# Fitting a minibinder to a PaaI thioesterase

How can a small protein satisfy the backbone hydrogen bonds of a β-strand while also covering the greasy and charged side chains of a neighbouring helix? That was the problem posed by this site on a PaaI family thioesterase from an unclassified Vibrio. None of the binders was made or tested, so every structure and binding effect is a prediction.

The target: MKVVKPNSHSSCIACGESNLSSHSFGLQFLTDSESSVIAKVTLDERYQGYSQVLHGGVISTLLDAAMTHCLFSKSIEAMTAELNVRFIKSVPINQELEIGAQLSGERRGIYQLTSYISLRGDILARGKAKFLIGKCKLM

The starting binder, 63 residues long: MDPRSDLYRFLLSFAESVVERAEERGGDRERVLTVVEAFFAEADEASGRDDVTVTIRFDDLLS

Predicted structure:
């Protein structure tokens, strides 16, 4: 049985320590405001789909990760119940991207979040998700 | 270099929490992976073009 320690999650967010995949990215989310987080990342051709374009699955995973870490920053552990990804413009590889998320609503253990990927202020993709409060095994 | 291995591991990180939860409820790991893989294929197709929205729902897989 795996148990996720609450202190490890709090320490990750409070210390700026946040790793979805330590193998490839060094992705670290920092708090940007009380209910938002931000990270910067550059991904190379290993993660492309169409030539010079970040794979849509990678885009979706980054958006979900941002929203998940936004909840972690508030000591909320929850699981994705629904994810909507809007692909607005091609997201290039080998460019420094900004990835952010914000808590937008909460009702009876359902958290609503939004997220984005931008390049130099231009929004390239958006995420919207509903998260459900995890049971003790969800951590 | 094995770029597909890195991409695959990254995509799996997204899927693993859903798969683990489904298995805890007696769900079918292969069905969940099939749905996630279909979503990733649709998302990749959408990522190169017009303003397109793609959705995946996990609550139906966890009930």

The binder laid its strand alongside the target's, with its first two helices covering the adjacent surface and a short third helix following. I will always label the target's residues; the rest belong to the binder.

## 1. R25→E and I56→M

R25, in the first helix, had no steady partner, while I56, in the strand, met target L83 through both backbone and side chain. Changing them was expected to make little difference, so the starting design stayed. M56 kept both interactions and E25 reached target M79, but contacts elsewhere were both gained and lost, perhaps an even trade.

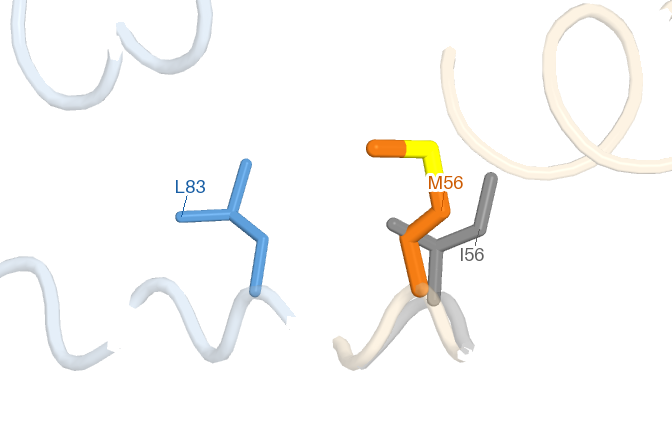
I56→M beside target L83, with the old side chain gray, the new one orange and the target blue. These views use one predicted model apiece and draw its polar contacts as dashes; some don't hold up in repeat predictions, and the text doesn't count them.

## 2. F10→M and F58→Y

F10, in the first helix, nestled among target F25, Y47, V58, T61 and L62. F58, in the third, lay against target T80 and A81. This pair was expected to hurt binding and was dropped. Y58 preserved the old contacts, whereas M10 gained target I13 but lost target Y47 and L62. A flexible chain may fill that hollow less well than a ring, though either mutation could be responsible.

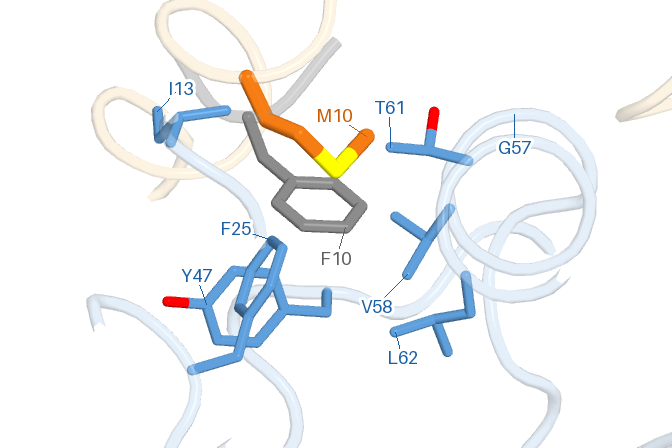
F10→M among target F25, Y47, V58, T61 and L62.

## 3. M1→D and A46→Y

The terminal M1 rested on target R46, and A46, in the second helix, on target F87. The prediction was that these replacements would hurt badly, and neither was kept. D1 found no lasting partner despite its negative charge, and Y46 only grazed target F87. Tyrosine may have been too bulky there, but the loosened terminus could also explain the result.

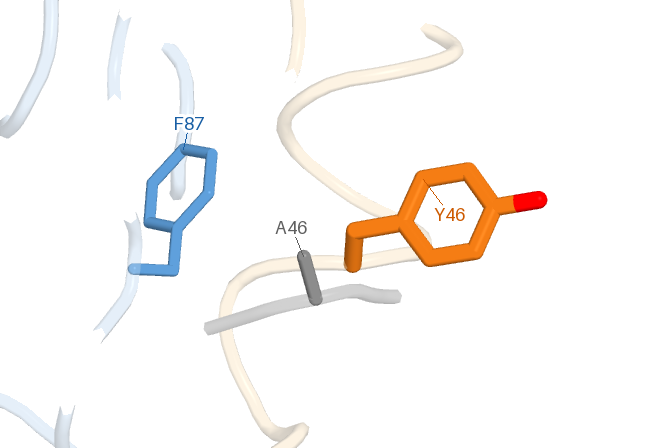
A46→Y next to target F87.

## 4. S17→R

S17 sat in the first helix without a steady target contact. Arginine left predicted binding about level, so serine stayed. R17 did form a salt bridge with target D64, but the cost of stripping water from the charges and ordering a long side chain may have cancelled the benefit.

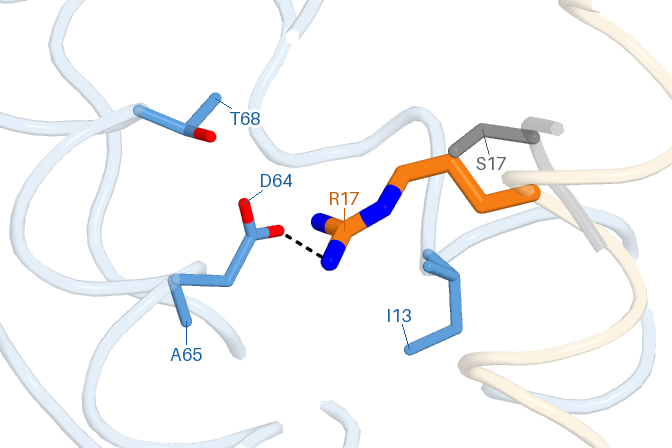
S17→R near target I13, D64, A65 and T68, with the old binder overlaid on the new pose.

## 5. V54→Q

In the strand, V54 hydrogen-bonded to the backbone of target V85 and leaned against target F87. Glutamine was expected to hurt severely and was discarded. The mutant could not be placed reliably on the target, so its contacts were unknown. One plausible reading is that a polar amide suited this hydrophobic spot poorly.

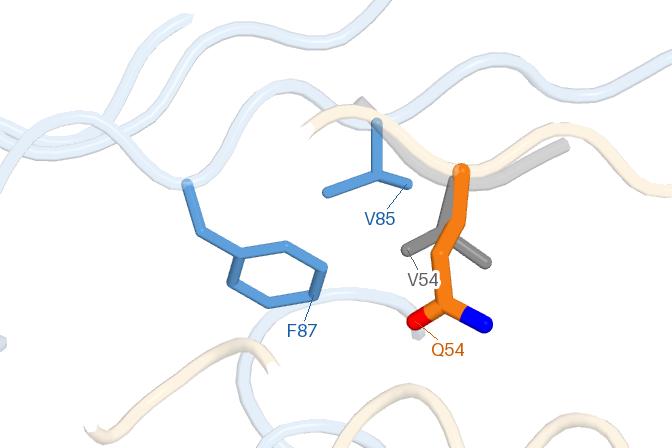
V54→Q with target V85 and F87.

## 6. D6→P and F14→Y

Both positions lay in the first helix. D6 touched target Y47 and formed a salt bridge with target R46; F14 contacted target T61, D64 and L83. Together the mutations were expected to help, and this mutant became the best design so far.

Y14 gave up target L83 but hydrogen-bonded to target D64. P6 kept both neighbours without the salt bridge, and R25 gained a hydrogen bond to the backbone of target G134. A hydroxyl suits a nearby carboxylate, and proline is often tolerated early in a helix, but their contributions could not be separated.

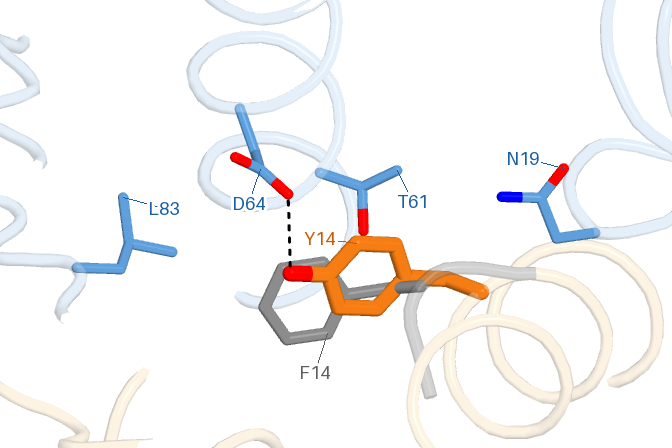
F14→Y among target N19, T61, D64 and L83.

## 7. V52→M and V54→L

These strand valines paired with the backbone of target F87 and V85, respectively, and V54 also touched target F87. Enlarging them was expected neither to help nor to hurt, and both valines stayed. The backbone bonds survived, and L54 still met target F87, suggesting room for a slightly larger aliphatic group.

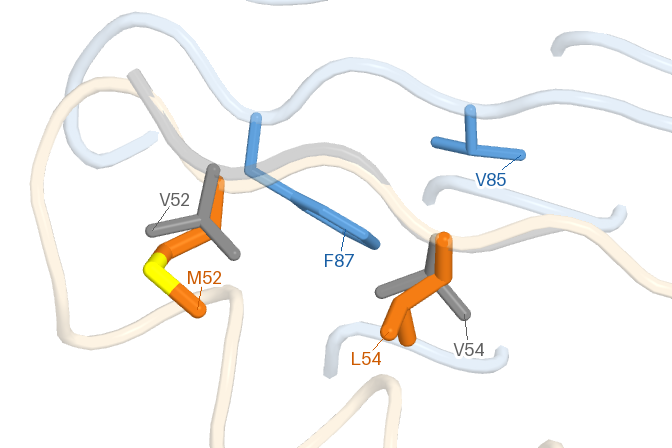
V52→M and V54→L alongside target V85 and F87.

## 8. R9→K

R9, in the first helix, had no regular partner on the target. No real change in binding was predicted, and the mutation was not carried forward. Lysine found no partner either, so this probably just exchanged similar charges outside the interface.

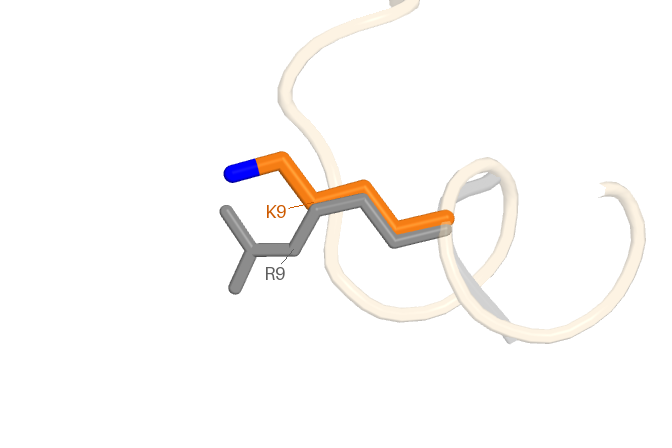
R9→K, with no target residue near enough to draw.

## 9. V54→Y

Here V54, with its backbone bond to target V85 and its side chain against target F87, became aromatic. This was expected to hurt a great deal, and valine remained. Y54 held the backbone bond but lost the packing against target F87, while F39 lost target L83 and R25 lost target G134. Since leucine had been tolerated, tyrosine was probably too large or too polar.

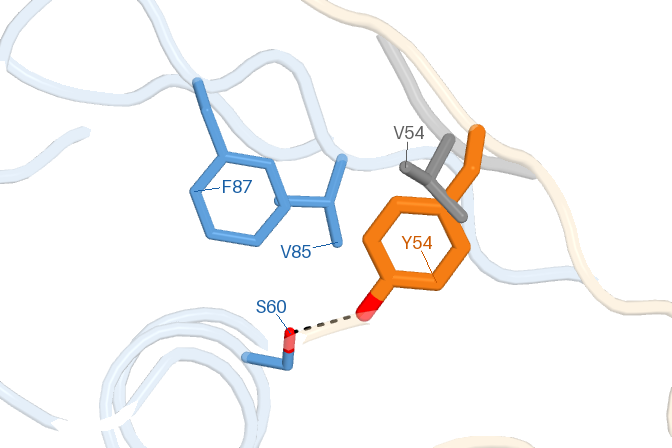
V54→Y near target S60, V85 and F87.

## 10. I56→V

Further along the strand, I56 lay against target L83 and bonded to its backbone. Trimming away a carbon was expected to help, and V56 joined the best design so far. It kept both interactions, while new contacts appeared between P6 and target H23, F10 and target Y47, and D59 and target A81. Methionine had brought no evident gain, so perhaps a smaller, strand-favoring residue let the binder settle more snugly.

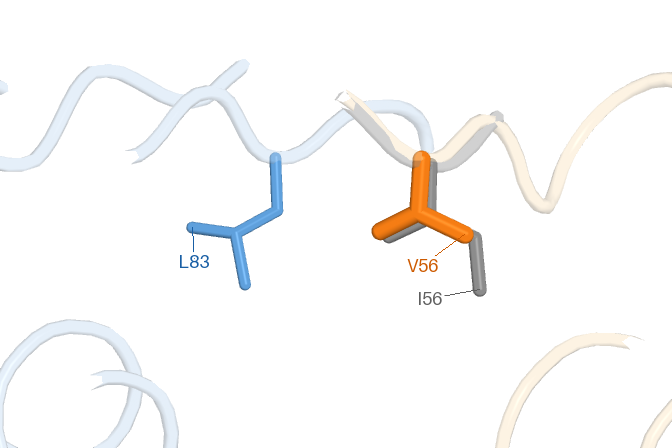
I56→V against target L83.

## 11. S13→E

S13, in the first helix, touched target I13. With glutamate, expected binding hardly moved, and serine was retained. E13 left that neighbour and merely brushed target S21, which suggested that the original contact mattered little.

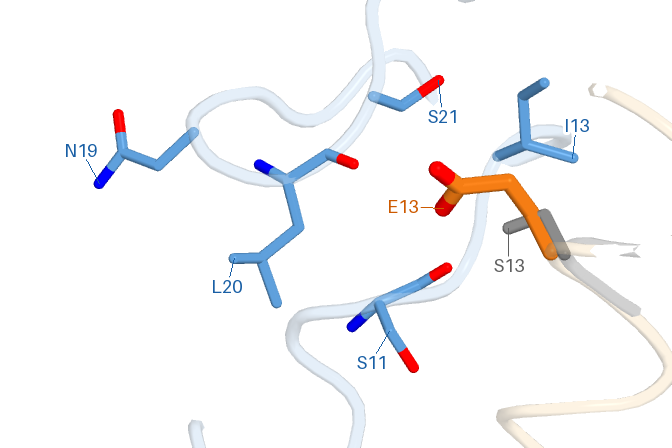
S13→E near target S11, I13, N19, L20 and S21.

## 12. S17→R and L62→I

By now S17 skimmed target C12, and L62, in the third helix, had only a glancing contact with target M79. The pair came out roughly neutral in the prediction and was set aside. I62 engaged target M79 more fully, while R17 grazed target T68 and F72 without its earlier salt bridge. Arginine apparently had no firmly preferred partner here.

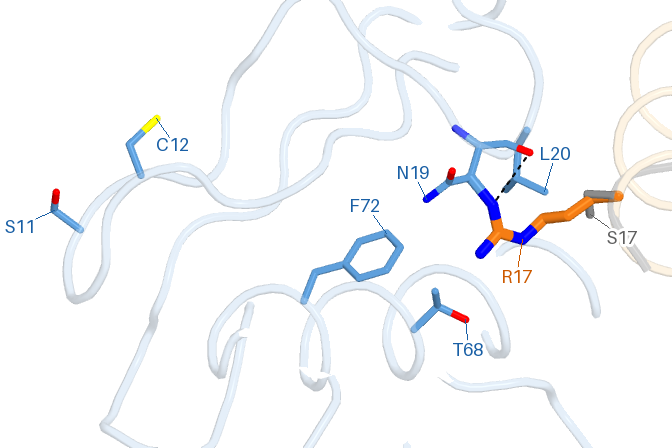
S17→R with target C12, T68 and F72 among its surroundings.

## 13. L7→F and E24→D

Toward opposite ends of the first helix, L7 contacted target Y47 and H55, and E24 just reached target K135. These mutations were expected to hurt substantially, so both were rejected. F7 kept target H55 but traded target Y47 for target V58, and D24 had no steady contact. Nearby, P6 and L11 also lost contacts. The ring may have nudged the helix aside, though its effect was not isolated.

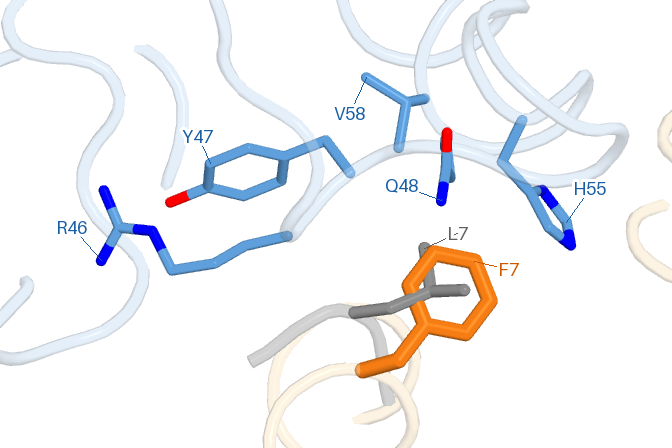
L7→F among target R46, Y47, Q48, H55 and V58.

## 14. E20→V and E24→F

These first-helix glutamates made faint contact with target S11 and K135, respectively. Replacing them was expected to hurt, and the glutamates stayed. Neither new side chain found a stable partner. The contacts did not clearly explain the result, although leaving hydrophobic groups exposed to water may have contributed.

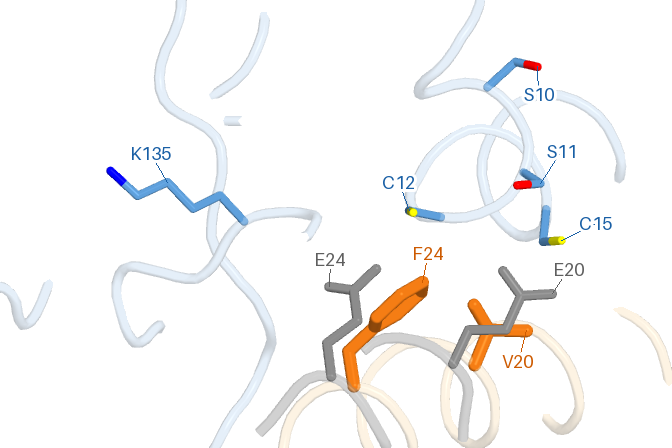
E20→V and E24→F near target S10, S11, C12, C15 and K135.

## 15. F10→Y and Y14→H

In the first helix, F10 now touched target I13, Y47, V58 and T61, while Y14 met target T61 and hydrogen-bonded to target D64. The new rings were expected to hurt and were not adopted. Y10 exchanged target I13 and Y47 for target H23 and F25, and H14 retained only target T61. Histidine was probably too short to reach the carboxylate, though the added hydroxyl at position 10 could share the blame.

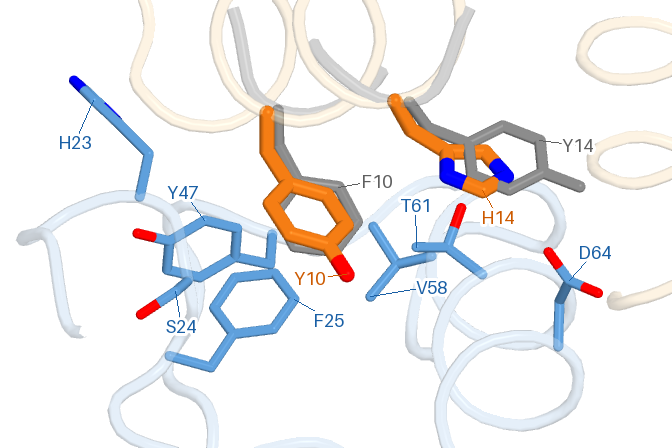
F10→Y and Y14→H with target H23, F25, Y47, V58, T61 and D64.

## 16. D50→Q and D59→I

D50, in the loop before the strand, lightly brushed target F87, I88 and K89. D59, in the third helix, touched target A81 and bonded to its backbone. This combination was expected to help, and both mutations were kept. Q50 remained peripheral, while I59 preserved the old interactions and added target L132. Extra hydrophobic contact was a plausible reason, but removing either negative charge might also have mattered.

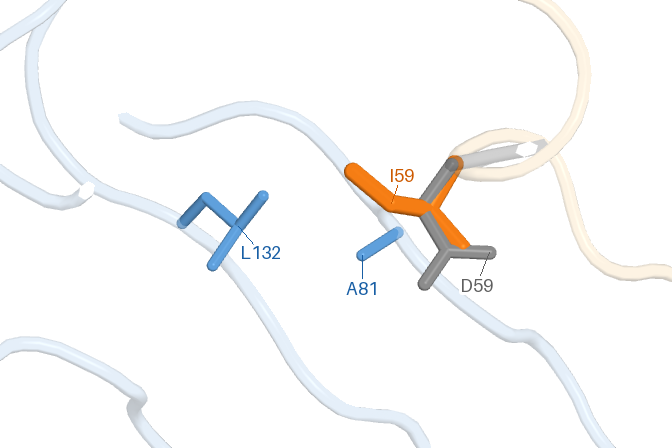
D59→I beside target A81 and L132.

## What this target wants

The best design overall carried D6→P, F14→Y, D50→Q, I56→V and D59→I. It was predicted to bind far better than the starting design, with a confidently modelled interface.

Its sequence: MDPRSPLYRFLLSYAESVVERAEERGGDRERVLTVVEAFFAEADEASGRQDVTVTVRFIDLLS

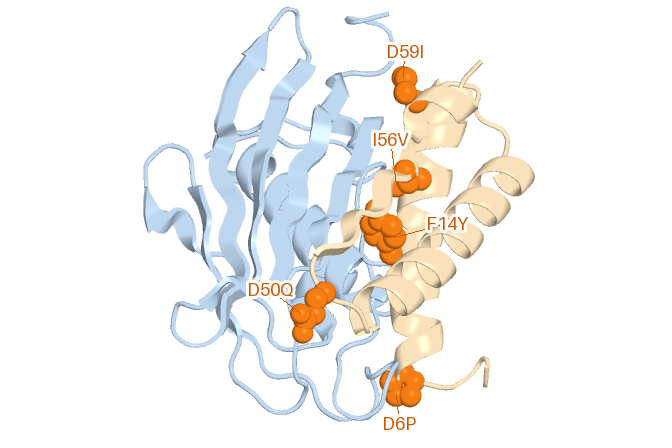
The final complex, with the target pale blue, the binder pale orange and the mutated side chains as orange spheres.

So what should you take away? The predictions favor a binder whose backbone, from positions 51 to 59, pairs with the target strand at target A81, L83, V85 and F87. Along it, they favor compact hydrophobic side chains: valine at 56, and valine or leucine at 54. D51 and R57 supplied salt bridges to target R86 and E82, though neither was varied.

On the first helix, the predictions favor leucine at 7, phenylalanine at 10 and a tyrosine at 14 that reaches target D64, accompanied by proline at 6. Beyond the strand, they favor isoleucine at 59 against target L132. These preferences came from paired mutations, so hold them more loosely.

The clearest things to avoid are glutamine and tyrosine at 54. Be wary also of aromatic rings at 7 and 46, and of hydrophobic replacements for the glutamates at 20 and 24. Above all, the predictions favor keeping the backbones paired and matching each side chain to the size and polarity of the surface it meets.